Interviewer: The target is a DUF3234 domain-containing protein from Thermus: MAPDLSGTWYVLEGDPGEHLVVEALGERLSGIWTSRELAEAFLAHHPHLGMRVSALESRALKEAYLRALGMLQVEAVMVDYRPGTHRAQVARVKDLLEEVRRA

The starting binder is a nanobody, numbered sequentially along its chain: QVQLQESGGGLVQAGGSLRLSCAASGTIFSIDIMGWYRQAPGKERELVASIKSGGSTYYADSVKGRFTISRDNAKNTVYLQMNSLKPEDTAVYYCAVLERVRGVRNVLYLYWGQGTQVTVSS

This is the structural model for those sequences.
Amino acid sequence: MAPDLSGTWYVLEGDPGEHLVVEALGERLSGIWTSRELAEAFLAHHPHLGMRVSALESRALKEAYLRALGMLQVEAVMVDYRPGTHRAQVARVKDLLEEVRRA
Amino acid sequence: QVQLQESGGGLVQAGGSLRLSCAASGTIFSIDIMGWYRQAPGKERELVASIKSGGSTYYADSVKGRFTISRDNAKNTVYLQMNSLKPEDTAVYYCAVLERVRGVRNVLYLYWGQGTQVTVSS
Repeated sequence: MAPDLSGTWYVLEGDPGEHLVVEALGERLSGIWTSRELAEAFLAHHPHLGMRVSALESRALKEAYLRALGMLQVEAVMVDYRPGTHRAQVARVKDLLEEVRRA
Repeated sequence: QVQLQESGGGLVQAGGSLRLSCAASGTIFSIDIMGWYRQAPGKERELVASIKSGGSTYYADSVKGRFTISRDNAKNTVYLQMNSLKPEDTAVYYCAVLERVRGVRNVLYLYWGQGTQVTVSS
């Protein structure tokens, strides 16, 4: 079932404009976590990224994040990804943007 | 949920061939992309090849002309034919798929397997 993305999003950010980008099957992806704990757990497995967990608490912040991903040619995000698992839920940036704008 | 099982790895002499298979099983809706990664010791994983449901393919430069990816949509199985193998092809090869589940809201799932060892001796 799709995760509930109506609450706060936690994302990884570095320097201004810098966001997590990974590759999967030729797709460029970032990450959204529905709790700070989950985002921090991912970051703990990748300490050399030099990034921090940021909370996106408002529709405006979520929309700005999604548009920034578009500028980075990131078309999808992993949702609540846990290191060491063999499955990840993925959402498309365009679908999330429609949902955020409609809310 | 989708489970992936790789097979076909092993030890082979340089210049030889191997064929990898990865069968997807379980509750499967629509598999948009299937592909293969490899990871040699001490190196980052590398996307080797991928194939979309419509037949479109991608190959890493290091394997073009030697490796061929194919899929059997009826069996939800992806294959990697590896010819003219080199010692540099030695790695654990991982299957991965991107599944799309249609519903009130479309949801995507990325799955990957546990890997199969390929060793190419000189």

Where do they meet?

Designer: The binder's L108, L110 and W112 form backbone hydrogen bonds with target V90, A88 and H86, while its I33, Y37, L47 and A96 gather around target L25. All structures and effects here come from computation, not experiment.

Interviewer: In CDR3, L98 grazes target L25 and Y111 rests on target R87. What does L98F+Y111R do to engagement?

Designer: It probably weakens it greatly. No reliable pose emerges, though arginine might be repelled by target R87.

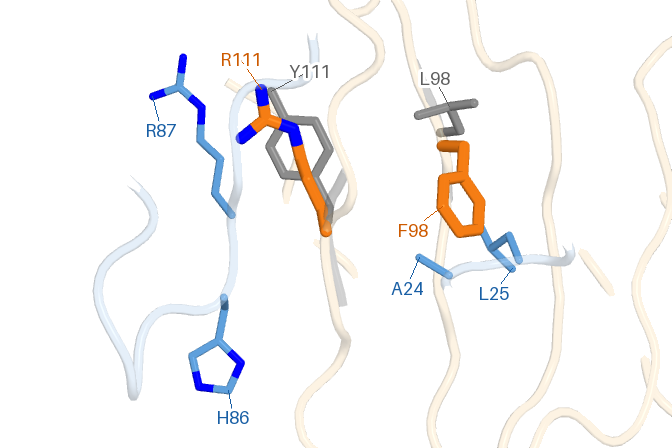
L98F+Y111R overlaid on the earlier pose near target L25 and R87, with old side chains gray, new ones orange and target residues blue. These views use one predicted model apiece and draw its polar contacts as dashes; the text follows the consensus of the predictions, so the two can differ.

Interviewer: Binder I33 touches target L25, and L110 touches target A24 and L25. What is the net effect of I33L+L110Y?

Designer: A large predicted loss in binding, with no dependable placement. Tyrosine may be too bulky and polar for that nonpolar patch.

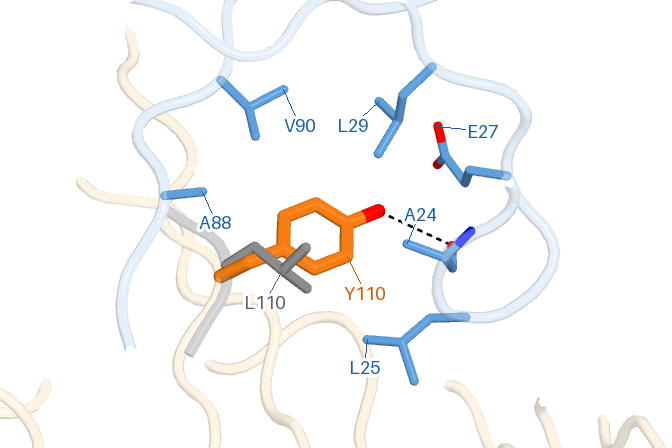
L110Y beside target A24, L25 and V90.

Interviewer: The binder's E99 has no steady contact, and Y111 lies against target R87. Is binding up, down or flat for E99V+Y111V?

Designer: Up, by prediction, so this becomes the current lead. V99 makes no lasting contact and V111 only skims target H86 and R87. Elsewhere, binder D32 and K52 gain salt bridges to target R92 and E27, while some packing on target E23 goes. The binder may be settling differently.

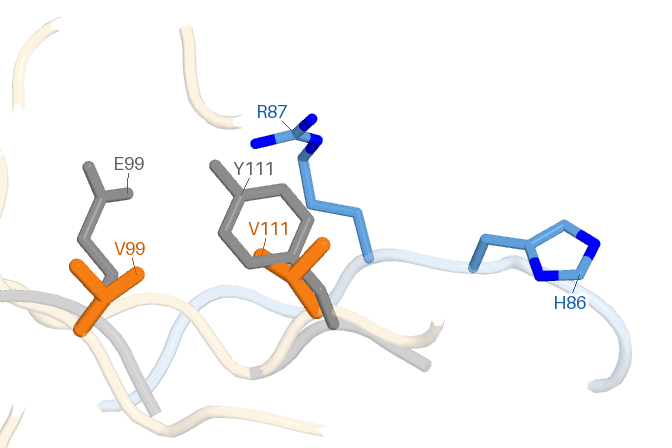
E99V+Y111V with target H86 and R87.

Interviewer: Binder N106 touches target D95 and hydrogen-bonds to target E99, and L110 covers target A24 and L25. Does N106Y+L110V hold on more tightly?

Designer: Seemingly not; its modelled grip loosens. Y106 loses the hydrogen bond, and V110 keeps its backbone bond but not the packing, perhaps because valine is too short.

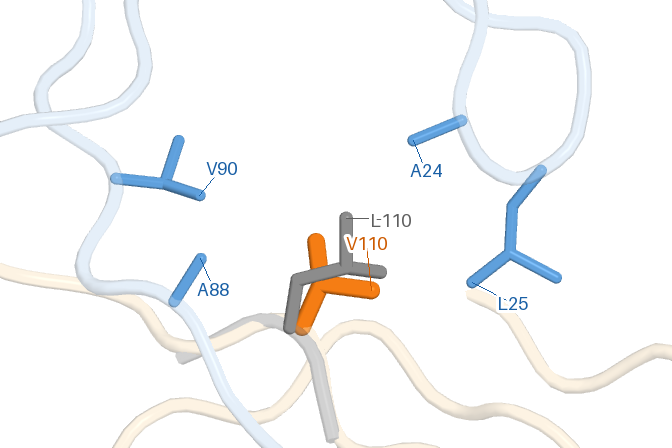
L110V near target A24, L25 and A88.

Interviewer: Binder V107 contacts target A2 and Q89, and L110 contacts target A24 and L25. Does V107L+L110M bind more strongly than the current lead?

Designer: No, predicted binding is about equal, and the lead stays. L107 only brushes its partners, while M110 preserves leucine's contacts, suggesting that a flexible nonpolar chain of similar size fits.

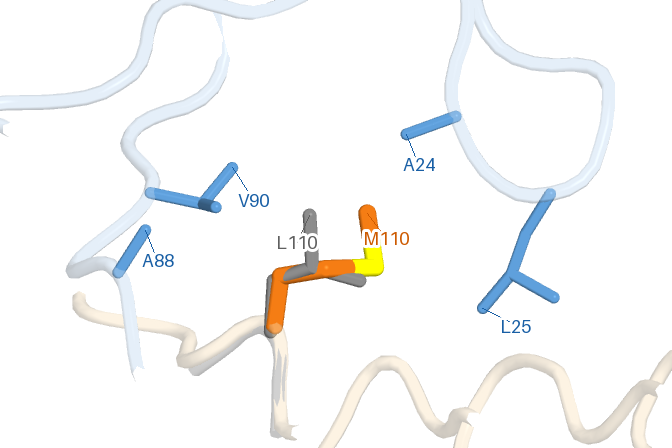
L110M among target A24, L25 and A88.

Interviewer: K52 in CDR2 pairs with target E27, and A96 sits against target L25. What follows for engagement from K52Y+A96K?

Designer: It is probably much weaker, and the pose is uncertain. Removing a salt bridge and pushing a charge against leucine could each hurt.

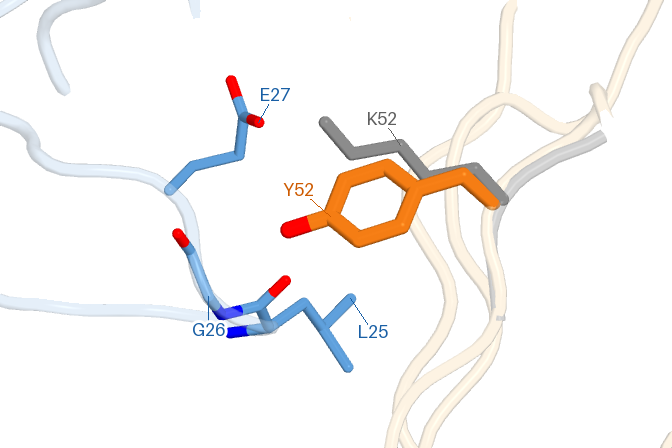
K52Y superimposed on the earlier pose, near target L25, G26 and E27.

Interviewer: F29 in CDR1 has no stable contact, and V111 skims target H86 and R87. What is the net result of F29G+V111Y?

Designer: A computed loss in binding, although Y111 again leans on target R87. The contacts don't explain it; glycine might loosen CDR1.

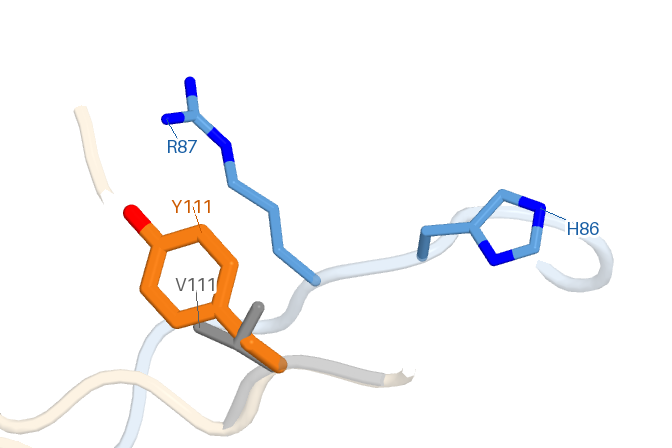
V111Y beside target H86 and R87.

Interviewer: Binder N106 reaches target D95 and E99, and L108 bonds to the backbone of target V90. Up, down or flat for N106S+L108V?

Designer: Sharply down in the predictions. V108 keeps the backbone bond, but S106 loses both partners, and binder D32's bridge to target R92 disappears. Both replacements may lack reach.

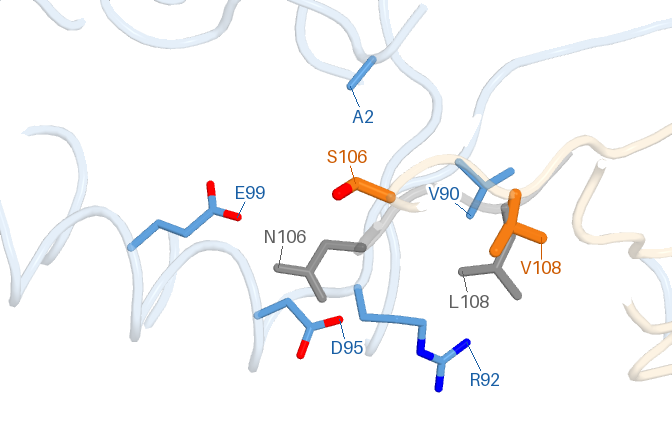
N106S+L108V with target V90, R92, D95 and E99.

Interviewer: Binder R100 has no steady partner, and V107 touches target A2 and Q89. Does R100E+V107A grip more tightly?

Designer: Seemingly yes, as modelled, making it the current lead. E100 has no steady partner either, and A107 just grazes target Q89. However, binder L108 gains packing against target R92, and L110 against target M78 and V90. The charge reversal or the smaller side chain may let CDR3 seat better.

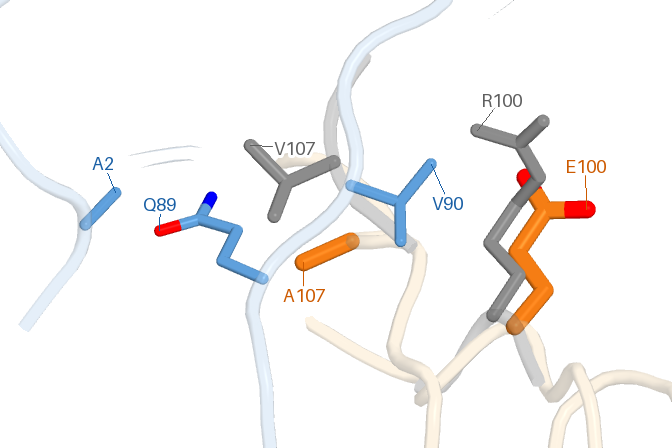
R100E+V107A with target A2, Q89 and V90.

Interviewer: Binder L108 now lies across target V90 and R92, while V111 skims target H86 and R87. Does L108H+V111P strengthen binding?

Designer: No, predicted binding falls steeply, leaving no credible pose. Proline could distort the segment that pairs with the target's backbone, and histidine may replace leucine's nonpolar surface poorly.

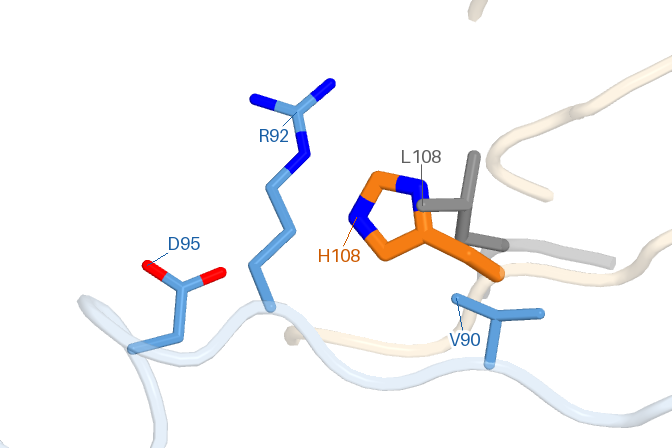
L108H near target V90, R92 and D95.

Interviewer: Binder I33 touches target L25 and E27. Y109 rests on target R87 and Q89, hydrogen-bonding to the former. What do you expect of I33D+Y109F?

Designer: Much weaker predicted engagement, without a trustworthy pose. Phenylalanine lacks the hydrogen-bonding hydroxyl, and aspartate likely sits badly beside a leucine and another acid.

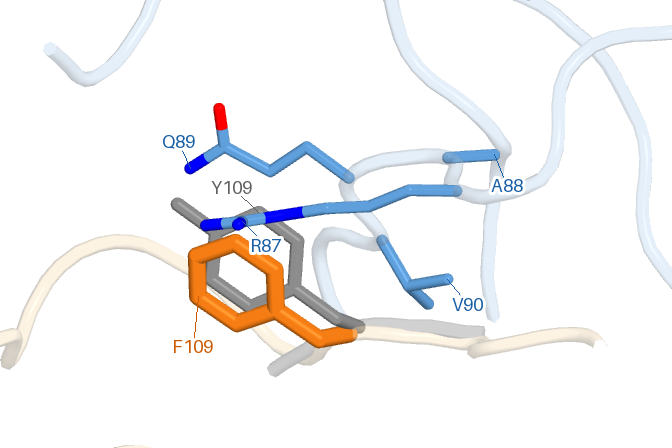
Y109F placed on the earlier pose, beside target R87 and Q89.

Interviewer: G55 in CDR2 makes no regular contact, and L98 brushes target L25 and V90. What is the net effect of G55D+L98F?

Designer: A predicted loss in binding. D55 finds no partner, while F98 presses against target L25, E27, L29 and V90. That extra contact doesn't explain a loss, though the ring might shield the target's acid from water.

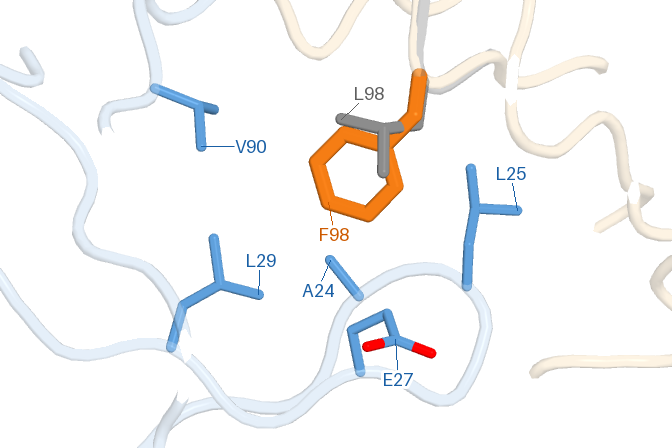
L98F among target L25, E27, L29 and V90.

Interviewer: Binder V97 grazes target L25, and L108 covers target V90 and R92. Is V97L+L108P up, down or flat?

Designer: Computed binding is down. L97 still only grazes. P108 keeps its hold on target V90 and adds a hydrogen bond with target Q89, but it gives up packing on target R92, which may matter more.

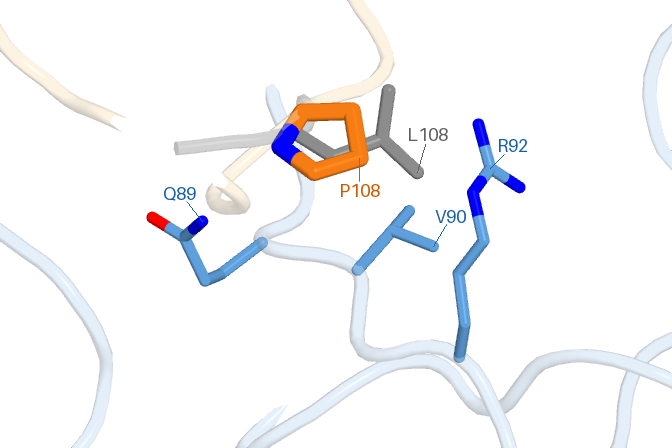
L108P beside target Q89, V90 and R92.

Interviewer: Binder A96 meets target L25, and L110 nestles among target A24, L25, M78 and V90. Does A96P+L110F hold tighter?

Designer: Seemingly not; the predicted grip loosens greatly. P96 still meets target L25, and F110 trades target M78 for L29. The ring may fit awkwardly, or proline may strain the base of CDR3.

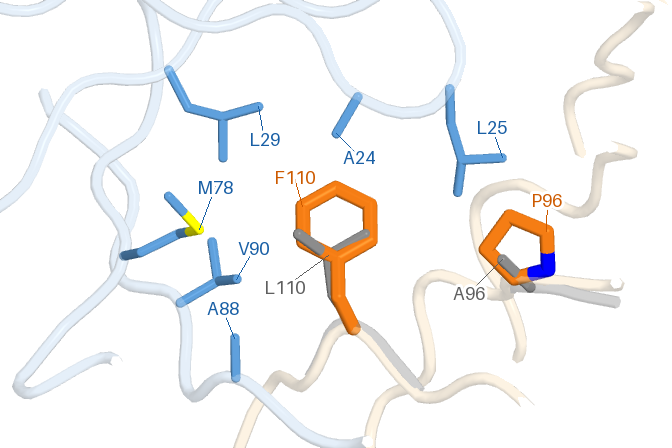
A96P+L110F with target L25, L29, M78 and V90.

Interviewer: D32 in CDR1 now hardly reaches target R92, and L98 brushes target L25 and V90. Does D32E+L98K bring stronger binding?

Designer: Yes, stronger binding is predicted, and this mutant becomes the current lead. E32 forms a salt bridge with target R92, plausibly thanks to its extra length. K98 forms one with target E27, taking over from binder K52. Either mutation could be responsible.

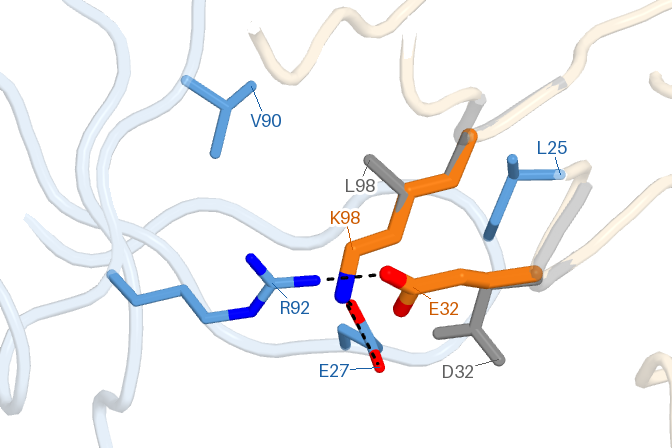
D32E+L98K with target E27 and R92.

Interviewer: Binder A96 touches target L25, and R105 forms a salt bridge with target E99. How does A96I+R105K affect engagement?

Designer: It is expected to weaken. K105 loses the bridge and merely brushes target M1 and A2, perhaps for lack of arginine's reach. I96 still touches target L25, but binder Y37 stops packing there, which hints at crowding.

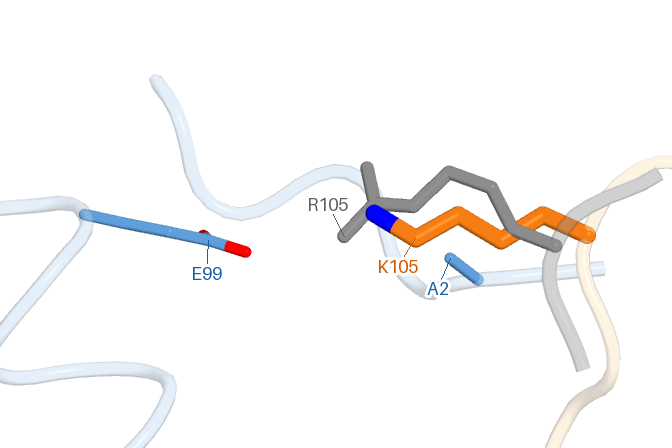
R105K with target A2 and E99.

Interviewer: Binder A107 skims target M1 and Q89, and L110 sits against target A24, M78 and V90. What is the net result of A107I+L110A?

Designer: A large loss in predicted binding, with no convincing pose. Alanine probably leaves the space occupied by leucine unfilled.

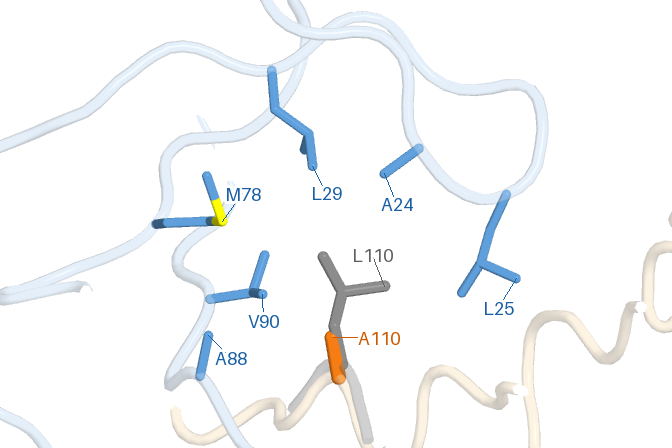
L110A among target A24, M78 and V90.

Interviewer: Binder E32 bridges to target R92, which E100 lightly touches. Up, down or flat for E32D+E100R?

Designer: Down, as modelled. D32 makes no steady contact, and R100 brings a positive charge near target R92, which also loses packing from binder L108. Undoing these earlier mutations suggests that this arginine prefers acids within reach.

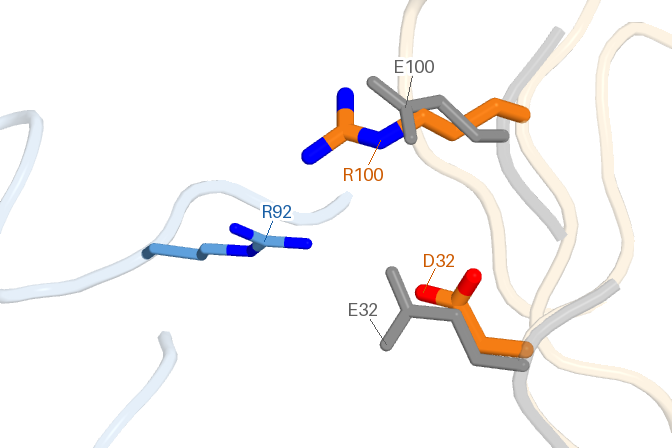
E32D+E100R around target R92.

Interviewer: Binder V97 grazes target L25, and L108 rests on target V90 and R92. Does V97T+L108I hold on more tightly?

Designer: Seemingly not; its computed grip slackens. Both positions keep their contacts, but binder E32 loses its bridge to target R92 and lies near the like-charged target E27. The cost may be indirect.

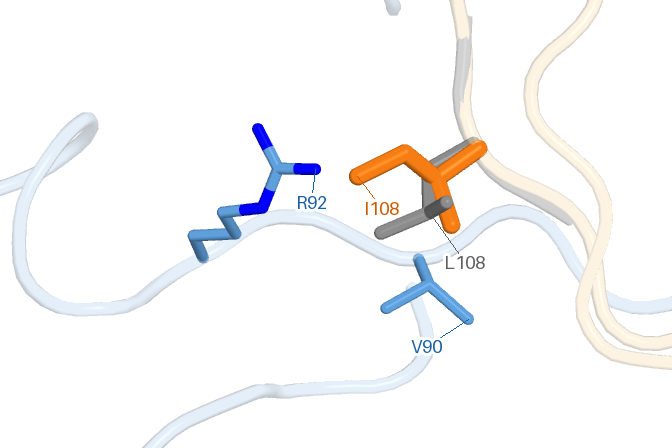
L108I beside target V90 and R92.

Interviewer: Which design comes out best overall?

Designer: The one carrying D32E+L98K+E99V+R100E+V107A+Y111V, which has a confidently modelled interface and is predicted to bind far better than the start: QVQLQESGGGLVQAGGSLRLSCAASGTIFSIEIMGWYRQAPGKERELVASIKSGGSTYYADSVKGRFTISRDNAKNTVYLQMNSLKPEDTAVYYCAVKVEVRGVRNALYLVWGQGTQVTVSS

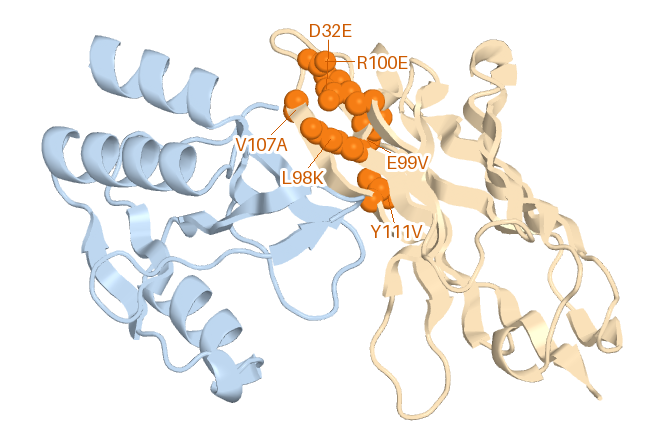
The final complex, with the target pale blue, the binder pale orange and side chains that differ from the start as orange spheres.

Interviewer: What does this target want from a binder?

Designer: The predictions favor backbone pairing from binder positions 108, 110 and 112 to target V90, A88 and H86. They favor leucine at 108 and a medium-sized nonpolar chain at 110, leucine or possibly methionine, with Y109 and W112 against target R87. Around target L25, they favor keeping binder I33, Y37, L47 and a small A96. Complementary charges surround this core: binder E32, K98 and R105 pair with target R92, E27 and E99, respectively.

The mutations come in pairs, so individual preferences are inferences. Still, the predictions argue against aromatic or undersized residues at binder position 110, phenylalanine at 98, charges at 33 or 96, proline in the pairing segment, and positive charge near target R92.